The target was a DUF3024 domain-containing protein from Pseudonocardia.

Target sequence: MPMPKEYQPLLSRWCAERVPEQARGSLQVAYTIHGDEITIVERRPPTYPELNSAWSATPVARLRYNAPEKGLWRIYLPTGGDEPGWKRYDHSPASTLEPLLDEIAADPTSIFWG

Starting antibody Fv, with the heavy chain (HC) and light chain (LC) each numbered sequentially: VH: QVQLQESGPGLVKPSETLSLTCTVSGFSVSAYNSHWVRQAPGKGLEWLGVIRRSGSTNYNTPFTSRLTISVDTSKNQFSLKLSSVTAADTAVYYCARGYNGGMGHWGQGTLVTVSS VL: EIVLTQSPDFQSVTPKEKVTITCRASQSIDFLLHWYQQKPDQSPKLLIKHASQLLSGIPSRFSGSGSGTDFTLTINSLEAEDAATYYCQQRNQLPLTFGQGTKLEIK

The predicted pose of the binder on its target:
């Protein structure tokens, strides 16, 4: 199923809202879309910019279309370096996108942002 | 390098307010969630609360009426105030940085004794 | 709130032995359990997150396992520097809670 056009401006605005004004020089929140998955990452400047100018990209959460619940999403947590490194976040049911973005932003257990 | 350092009075009288500051360096306090944890002498760790990058807070249940956690971004500090203290509040107090699902960086801790 | 019960409370151990510490949660916390090491007069140090993910710089003799309510920290071939108190922590729900601790001492 193709991704609705309105998701890109929604995700862009949502990501920008995750970053306090004071932190914009040292923190970005970004997303990537690949197939039926949206991955939220934190990006931070390199520790040694003279050696490497690339910002890091650390996974925070992934939203995936759930095939049994066609048209609905689920949240996944990063579990570390193994492929696949994602496990279902069971504190939210399958839902449309916006309530799941609200859940990640609220971070009720402090697991997404620490 | 990433560092957190607790500061404040080591002795507080009963019924007064315990006030501590965590000064951070090597990162911006506005870019991470900030936690307070304490440890009574000879006892285990007790989570007190968190202030998030957004400014929202959550406190452990016994402390909801007495605890305030705040941040001062201009000084790169976050703070704890615990009102109406008793001897049960005697502990080592730690500040810690939340990142990547955990508390990976901690201050050295400061002992606060509540005594007349 | 979720209560974490560690076992044993205290263990006297010989270097090079295998040591096993357990943590039991009062309700399912899935895999959302962390382990910390606290040496005397030091702040806690995060060793393992999400039950089994060893942090960078932590010796490979440390490992973690479990899910749901039963979790284990294992130290294969204990070293003298591993004498410390070990705490489990759940992050499944607020308030965040710790186990009561397991103190390891060297014989």

All structures and binding outcomes here are in silico predictions from a model, and none was measured.

The first mutant combined HC S28->L in CDR-H1 with HC G101->S in CDR-H3, and the calculation favored it over the starting design. HC S28 had made no consistent contact, whereas the leucine brushed target Q22, A23 and S26. HC G101 had only grazed target S110, I111 and G114, while the serine formed a hydrogen bond to the I111 backbone. Either the longer reach or the new bond could have helped, and both changes were carried forward.

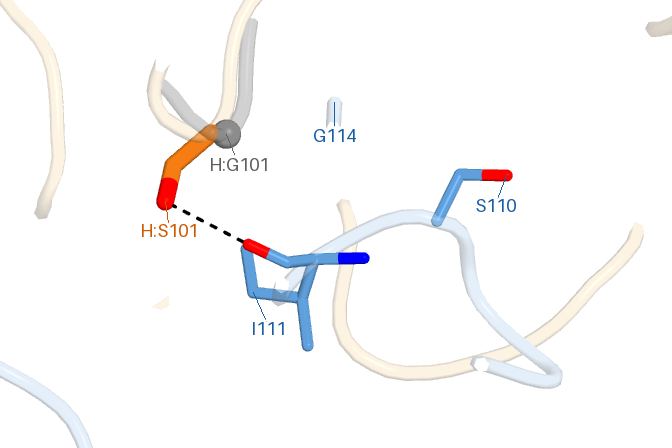
HC G101->S near target S110, I111 and G114, with the old side chain in gray, the new one in orange and target residues in blue. These views use one predicted model apiece and draw its polar contacts as dashes; only those that persist from model to model count as bonds in the text.

HC S101->I was next paired with LC D30->E in CDR-L1. Relative to the best design so far, the predicted effect was negative. Isoleucine, which has no hydroxyl, lost the bond to target I111 and found no lasting partner. The longer LC glutamate rested against target K87 but kept a negative charge near target D90. A new backbone hydrogen bond between HC N100 and target G114 apparently did not compensate, and neither change was kept.

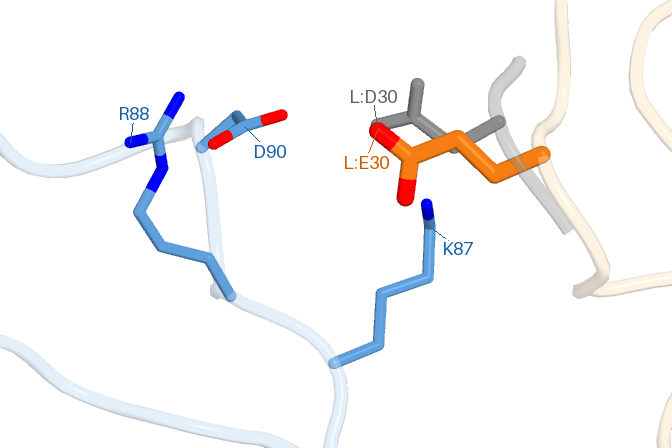
LC D30->E beside target K87, R88 and D90.

A mutant carrying HC S30->D in CDR-H1 and HC R53->L in CDR-H2 was disfavored by the calculation and set aside. The aspartate turned a glancing contact with target Q22 into packing and a hydrogen bond. Leucine, however, gave up the arginine's salt bridge to target E42 and its packing against W113, and merely brushed target R18 and L27. HC Y99 also lost its hydrogen bond to target T58. These losses plausibly outweighed the gain.

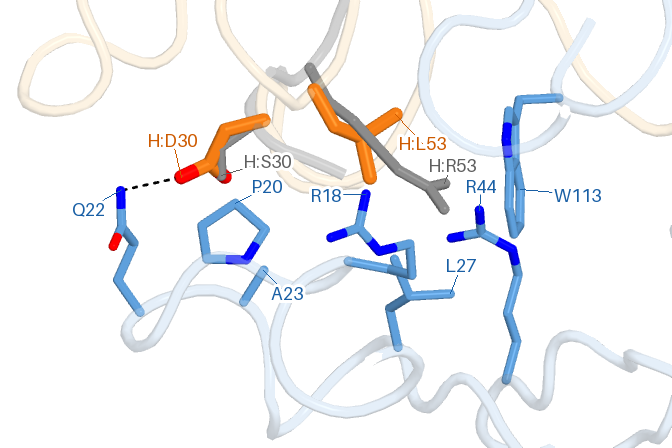
HC R53->L and HC S30->D among target R18, Q22, L27, R44 and W113.

The single change LC R91->Q, in CDR-L3, had a negative predicted effect. Like arginine, glutamine bonded to the backbone of target S110 and lay against I111, so its own contacts did not explain the result. The visible loss was in the other chain, where HC S101 no longer bonded to target I111. The cost may have been indirect or electrostatic, and the arginine stayed.

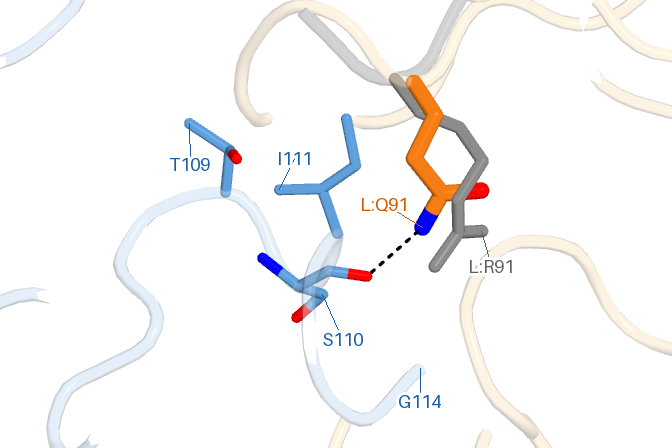
LC R91->Q with target T109, S110, I111 and G114.

HC S30->A, tried alone, was favored by the calculation. Serine had lightly touched target P20, Q22 and A23, and alanine lightly touched P20 and Q22, so no new contact accounted for the gain. One possibility is that a hydroxyl with no bonding partner on the target was better removed, since partly shielding a polar group from water has a cost. The alanine joined the best design so far.

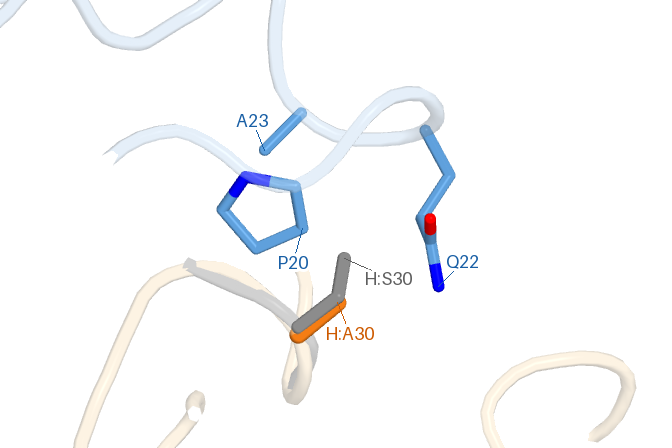
HC S30->A next to target P20, Q22 and A23.

For HC L28->T together with HC R53->D, the predicted effect was strongly negative. The model could not place this mutant on the target with confidence, so its contacts were unknown. HC R53 had lain against target L27 and W113 and paired with E42. An aspartate would shorten that reach and bring a negative charge toward the glutamate, a reasonable cause, although the threonine may have contributed. Both changes were discarded.

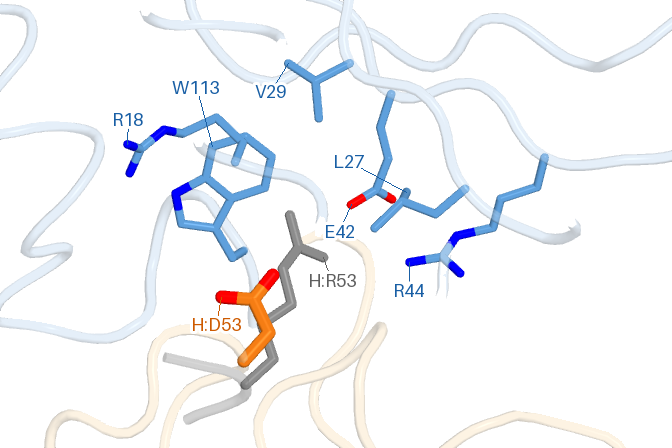
HC R53->D with target L27, E42, R44 and W113.

The calculation strongly disfavored the combination of HC L28->S, HC R53->P and HC S101->P.

Serine lost the leucine's light contacts with target Q22 and S26. HC P53 rested on target P20 but could not replace the salt bridge to E42, and HC P101 lost the bond to target I111. Prolines also restrict the backbone and may have reshaped both loops. Despite new contacts elsewhere, including HC N33 against target W113, the mutant was dropped.

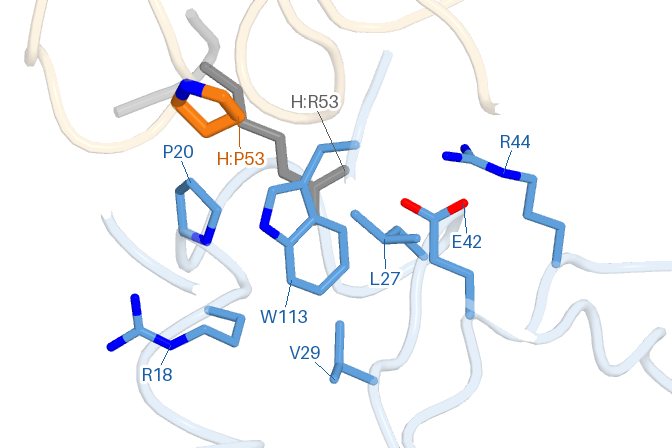
HC R53->P amid target P20, L27, E42 and W113.

HC N33->H, a lone change in CDR-H1, had a large negative predicted effect. Asparagine had nestled against G114, the last residue of the target chain, and bonded to its backbone. Histidine stayed against G114, added packing with target W113 and bonded to target D107 instead. The position therefore seemed to need the compact amide and its particular backbone bond, for which a bulkier ring with other partners was a poor substitute. Asparagine was retained.

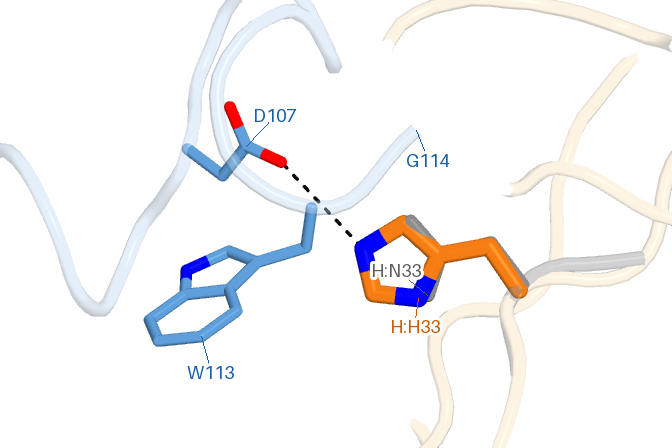
HC N33->H beside target D107, W113 and G114.

In CDR-H3, HC N100->W was disfavored by the calculation. Asparagine had only skimmed target T58 and W113, whereas tryptophan settled against target T58 and P78. Its neighbors paid a price, as HC Y99 lost its packing with target R44 and HC S101 its bond to target I111. The large ring may have made room for itself by displacing the loop, and it was not adopted.

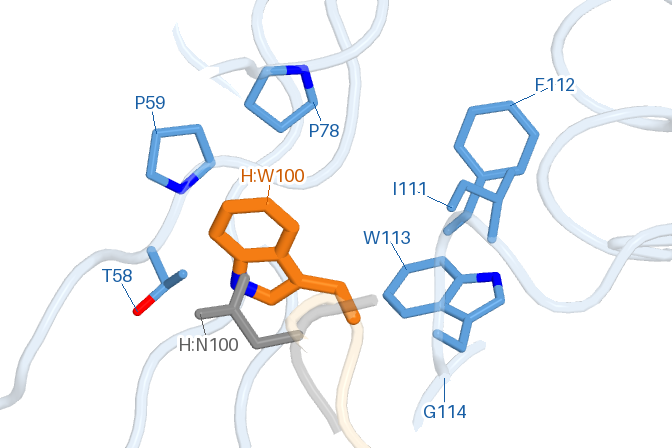
HC N100->W near target T58, P78, I111 and W113.

HC R52->W in CDR-H2 and HC G98->Y in CDR-H3 were introduced together, with a strongly negative predicted effect. The arginine had hydrogen bonded to target S110 and the backbone of D107. Those bonds disappeared, and both new rings pressed against target G114. Although other contacts formed, HC N33 lost its packing with G114, HC H35 its bond to that residue, and HC R53 its packing with target W113. This suggested crowding around the target's C terminus, and neither ring was kept.

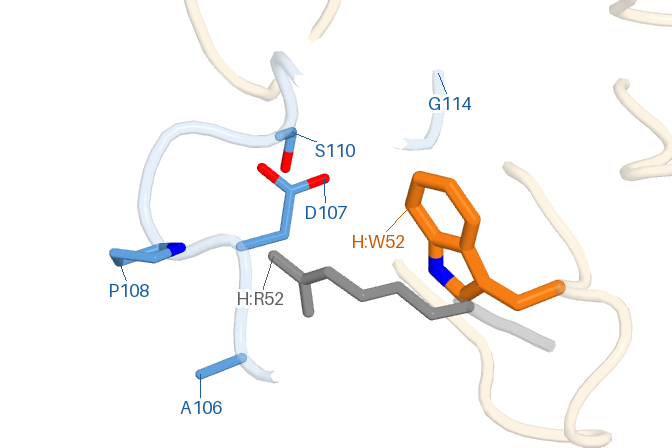
HC R52->W with target A106, D107, S110 and G114.

Another mutant combined HC Y99->V, HC G102->P and LC D30->T, and its predicted effect was positive. Valine gave up the tyrosine's contacts with target R44 and T58, and proline lost the glycine's faint contact with target G114. LC T30 lay against target K87 and removed a negative charge from beside target D90. Elsewhere, HC N33 gained a bond to the target W113 backbone and LC L94 packed against target S110, while HC H35 and HC S101 lost their bonds to the target. Relief of repulsion or a stiffer CDR-H3 might explain the gain, but neither was tested alone. All three changes were carried forward.

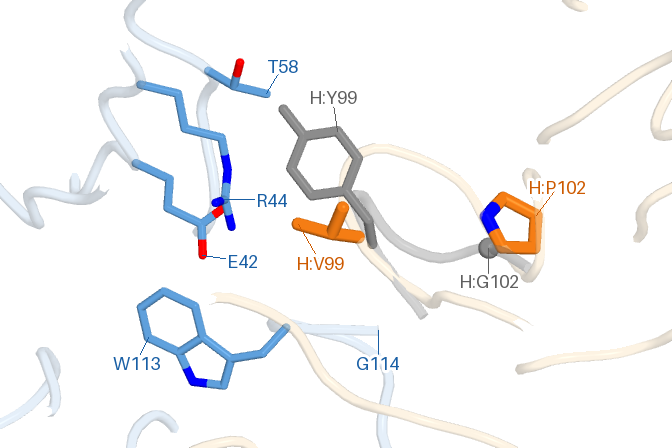
HC Y99->V and HC G102->P near target R44, T58, W113 and G114.

Against this new best design so far, HC R53->S with LC Q53->L in CDR-L2 was strongly disfavored. The leucine extended packing from target G80 to G81, but the short serine lost the salt bridge to target E42 and only grazed P20 and L27. Hydrogen bonds from HC R52 to target D107, LC H50 to target T79 and LC N92 to target H91 also vanished. Loss of HC R53 was again the likely burden, and the pair was rejected.

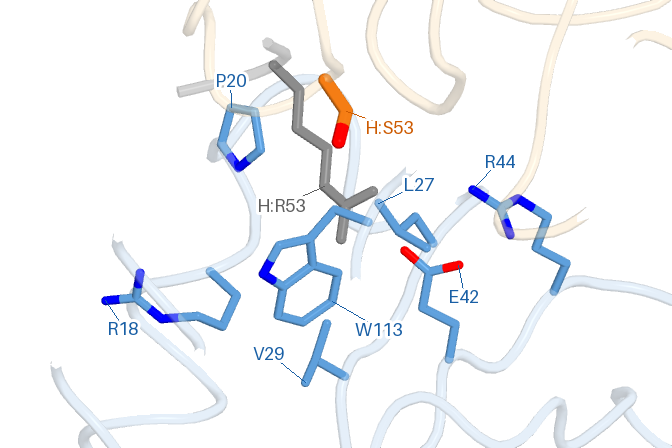
HC R53->S among target P20, L27, E42 and R44.

The changes HC L28->S, LC T30->D and LC Q53->E together had a large negative predicted effect. Aspartate gave up the threonine's packing with target K87 and restored the like charge near target D90. Glutamate still lay against target G80, but nearby LC H50 lost its bond to the target T79 backbone. HC S28 kept only a faint contact with target S26. Added negative charge on the LC probably suited this surface poorly, though the serine could have shared the blame. None was kept.

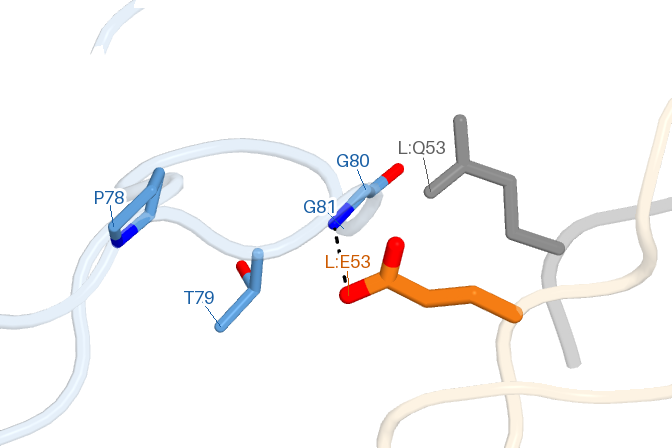
LC Q53->E beside target P78, T79, G80 and G81.

A mutant with HC L28->M, HC A30->G and HC H35->V, all in CDR-H1, was strongly disfavored and abandoned. No reliable bound arrangement emerged, and the original residues had made only marginal contact with the target, so contacts offered little explanation. Glycine may have loosened the loop, or the histidine may have supported the antibody's own structure.

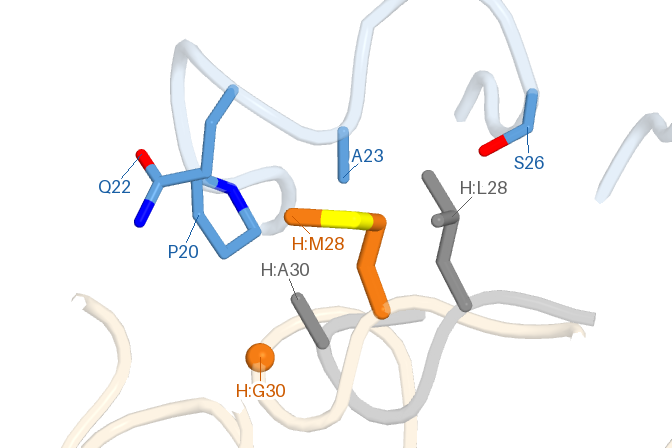
HC L28->M and HC A30->G with target P20, Q22, A23 and S26.

When HC A30->S was combined with HC A31->L, the predicted effect was strongly negative. HC A31 had fitted against target L27 while its backbone bonded to target R44. Leucine reached target V19 as well as L27, but the backbone bond was lost, along with the packing of HC Y32 against R44. The larger side chain appeared to shift the loop, while the serine reversed an earlier favored change and made no lasting contact. Both alanines remained.

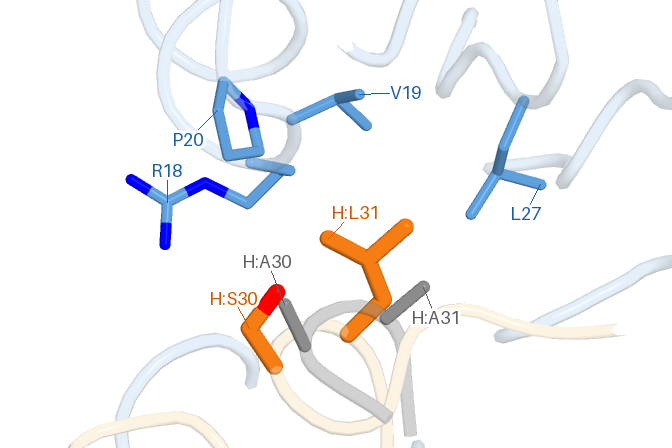
HC A31->L and HC A30->S near target R18, V19, P20 and L27, with the old binder laid onto the new pose.

HC L28->I, paired with HC V50->L in CDR-H2, was favored by the calculation. Isoleucine brushed target Q22 and S26 just as leucine had, and HC L50 grazed target S110 where valine had grazed both S110 and G114. Hydrogen bonds from HC N33 to target W113 and from HC R52 to target S110 were lost. The contacts thus did not explain the gain, which might reflect packing within the antibody. Both changes entered the best design so far.

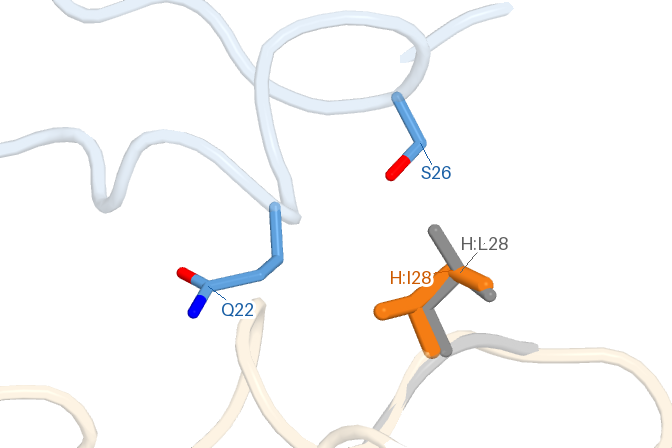
HC L28->I next to target Q22 and S26.

For HC Y32->D in CDR-H1, the predicted effect was about neutral. Tyrosine had packed against target R44 and hydrogen bonded to it, and aspartate replaced these contacts with a salt bridge. The LC gained contacts with target T79 and S110, but the positive charge of HC R97 now lay near target R44. Gains and losses seemed to cancel, and the tyrosine was left in place.

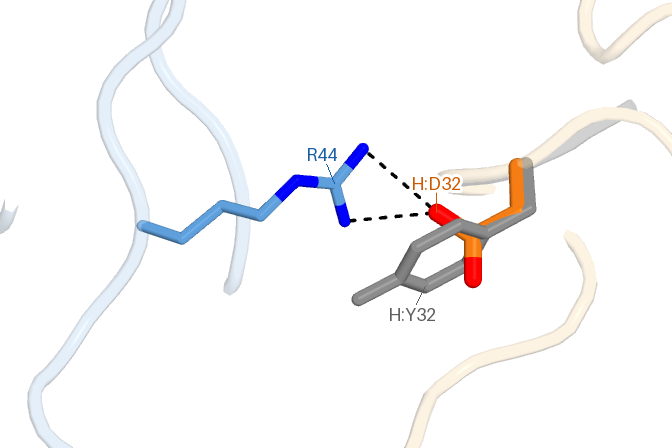
HC Y32->D beside target R44.

The best design overall carried HC S28->I, HC S30->A, HC V50->L, HC Y99->V, HC G101->S, HC G102->P and LC D30->T. The calculation strongly favored it over the start, and its interface was predicted with confidence.

Final sequence: VH: QVQLQESGPGLVKPSETLSLTCTVSGFIVAAYNSHWVRQAPGKGLEWLGLIRRSGSTNYNTPFTSRLTISVDTSKNQFSLKLSSVTAADTAVYYCARGVNSPMGHWGQGTLVTVSS VL: EIVLTQSPDFQSVTPKEKVTITCRASQSITFLLHWYQQKPDQSPKLLIKHASQLLSGIPSRFSGSGSGTDFTLTINSLEAEDAATYYCQQRNQLPLTFGQGTKLEIK

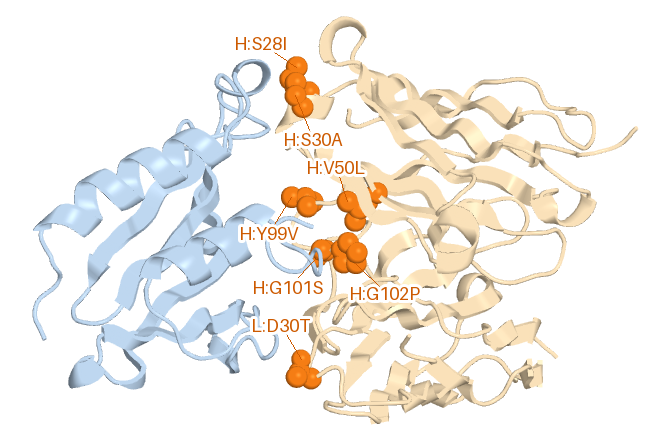
The final complex, with the target in pale blue, the binder in pale orange and side chains that differ from the start as orange spheres.

Taken together, the predictions favored a binder that kept its central HC contacts. HC 53 was best served by arginine, long enough to lie against target P20, L27 and W113 and charged to pair with E42, despite target R44 nearby. Every mutant replacing it was disfavored, although each carried other changes. HC 33 preferred asparagine to histidine at target G114. Combined changes also pointed to a small residue at HC 31, against target L27, and to a hydrogen bond donor at HC 52, where arginine finally bonded to the backbone of target A106 and D107. HC 32 could engage target R44 with either tyrosine or aspartate.

On the LC, the favored design placed hydrophobic F31 against target P78, T79 and K87, L32 against target I111, and L94 against target T109 and S110, though these positions were never varied. Polar LC H50, Q53 and R91 bonded to the target backbone, with arginine preferred to glutamine at LC 91. Neutral threonine at LC 30, near target K87 and D90, belonged to a favored mutant, whereas acidic replacements there belonged to disfavored ones.

The favored changes lay mostly at lightly contacting positions, including alanine at HC 30 and, in combination with other changes, branched hydrophobic residues at HC 28 and HC 50. The predictions argued against bulky rings around the target's C terminus, added negative charge on the LC, and new contacts bought by disturbing the central ones.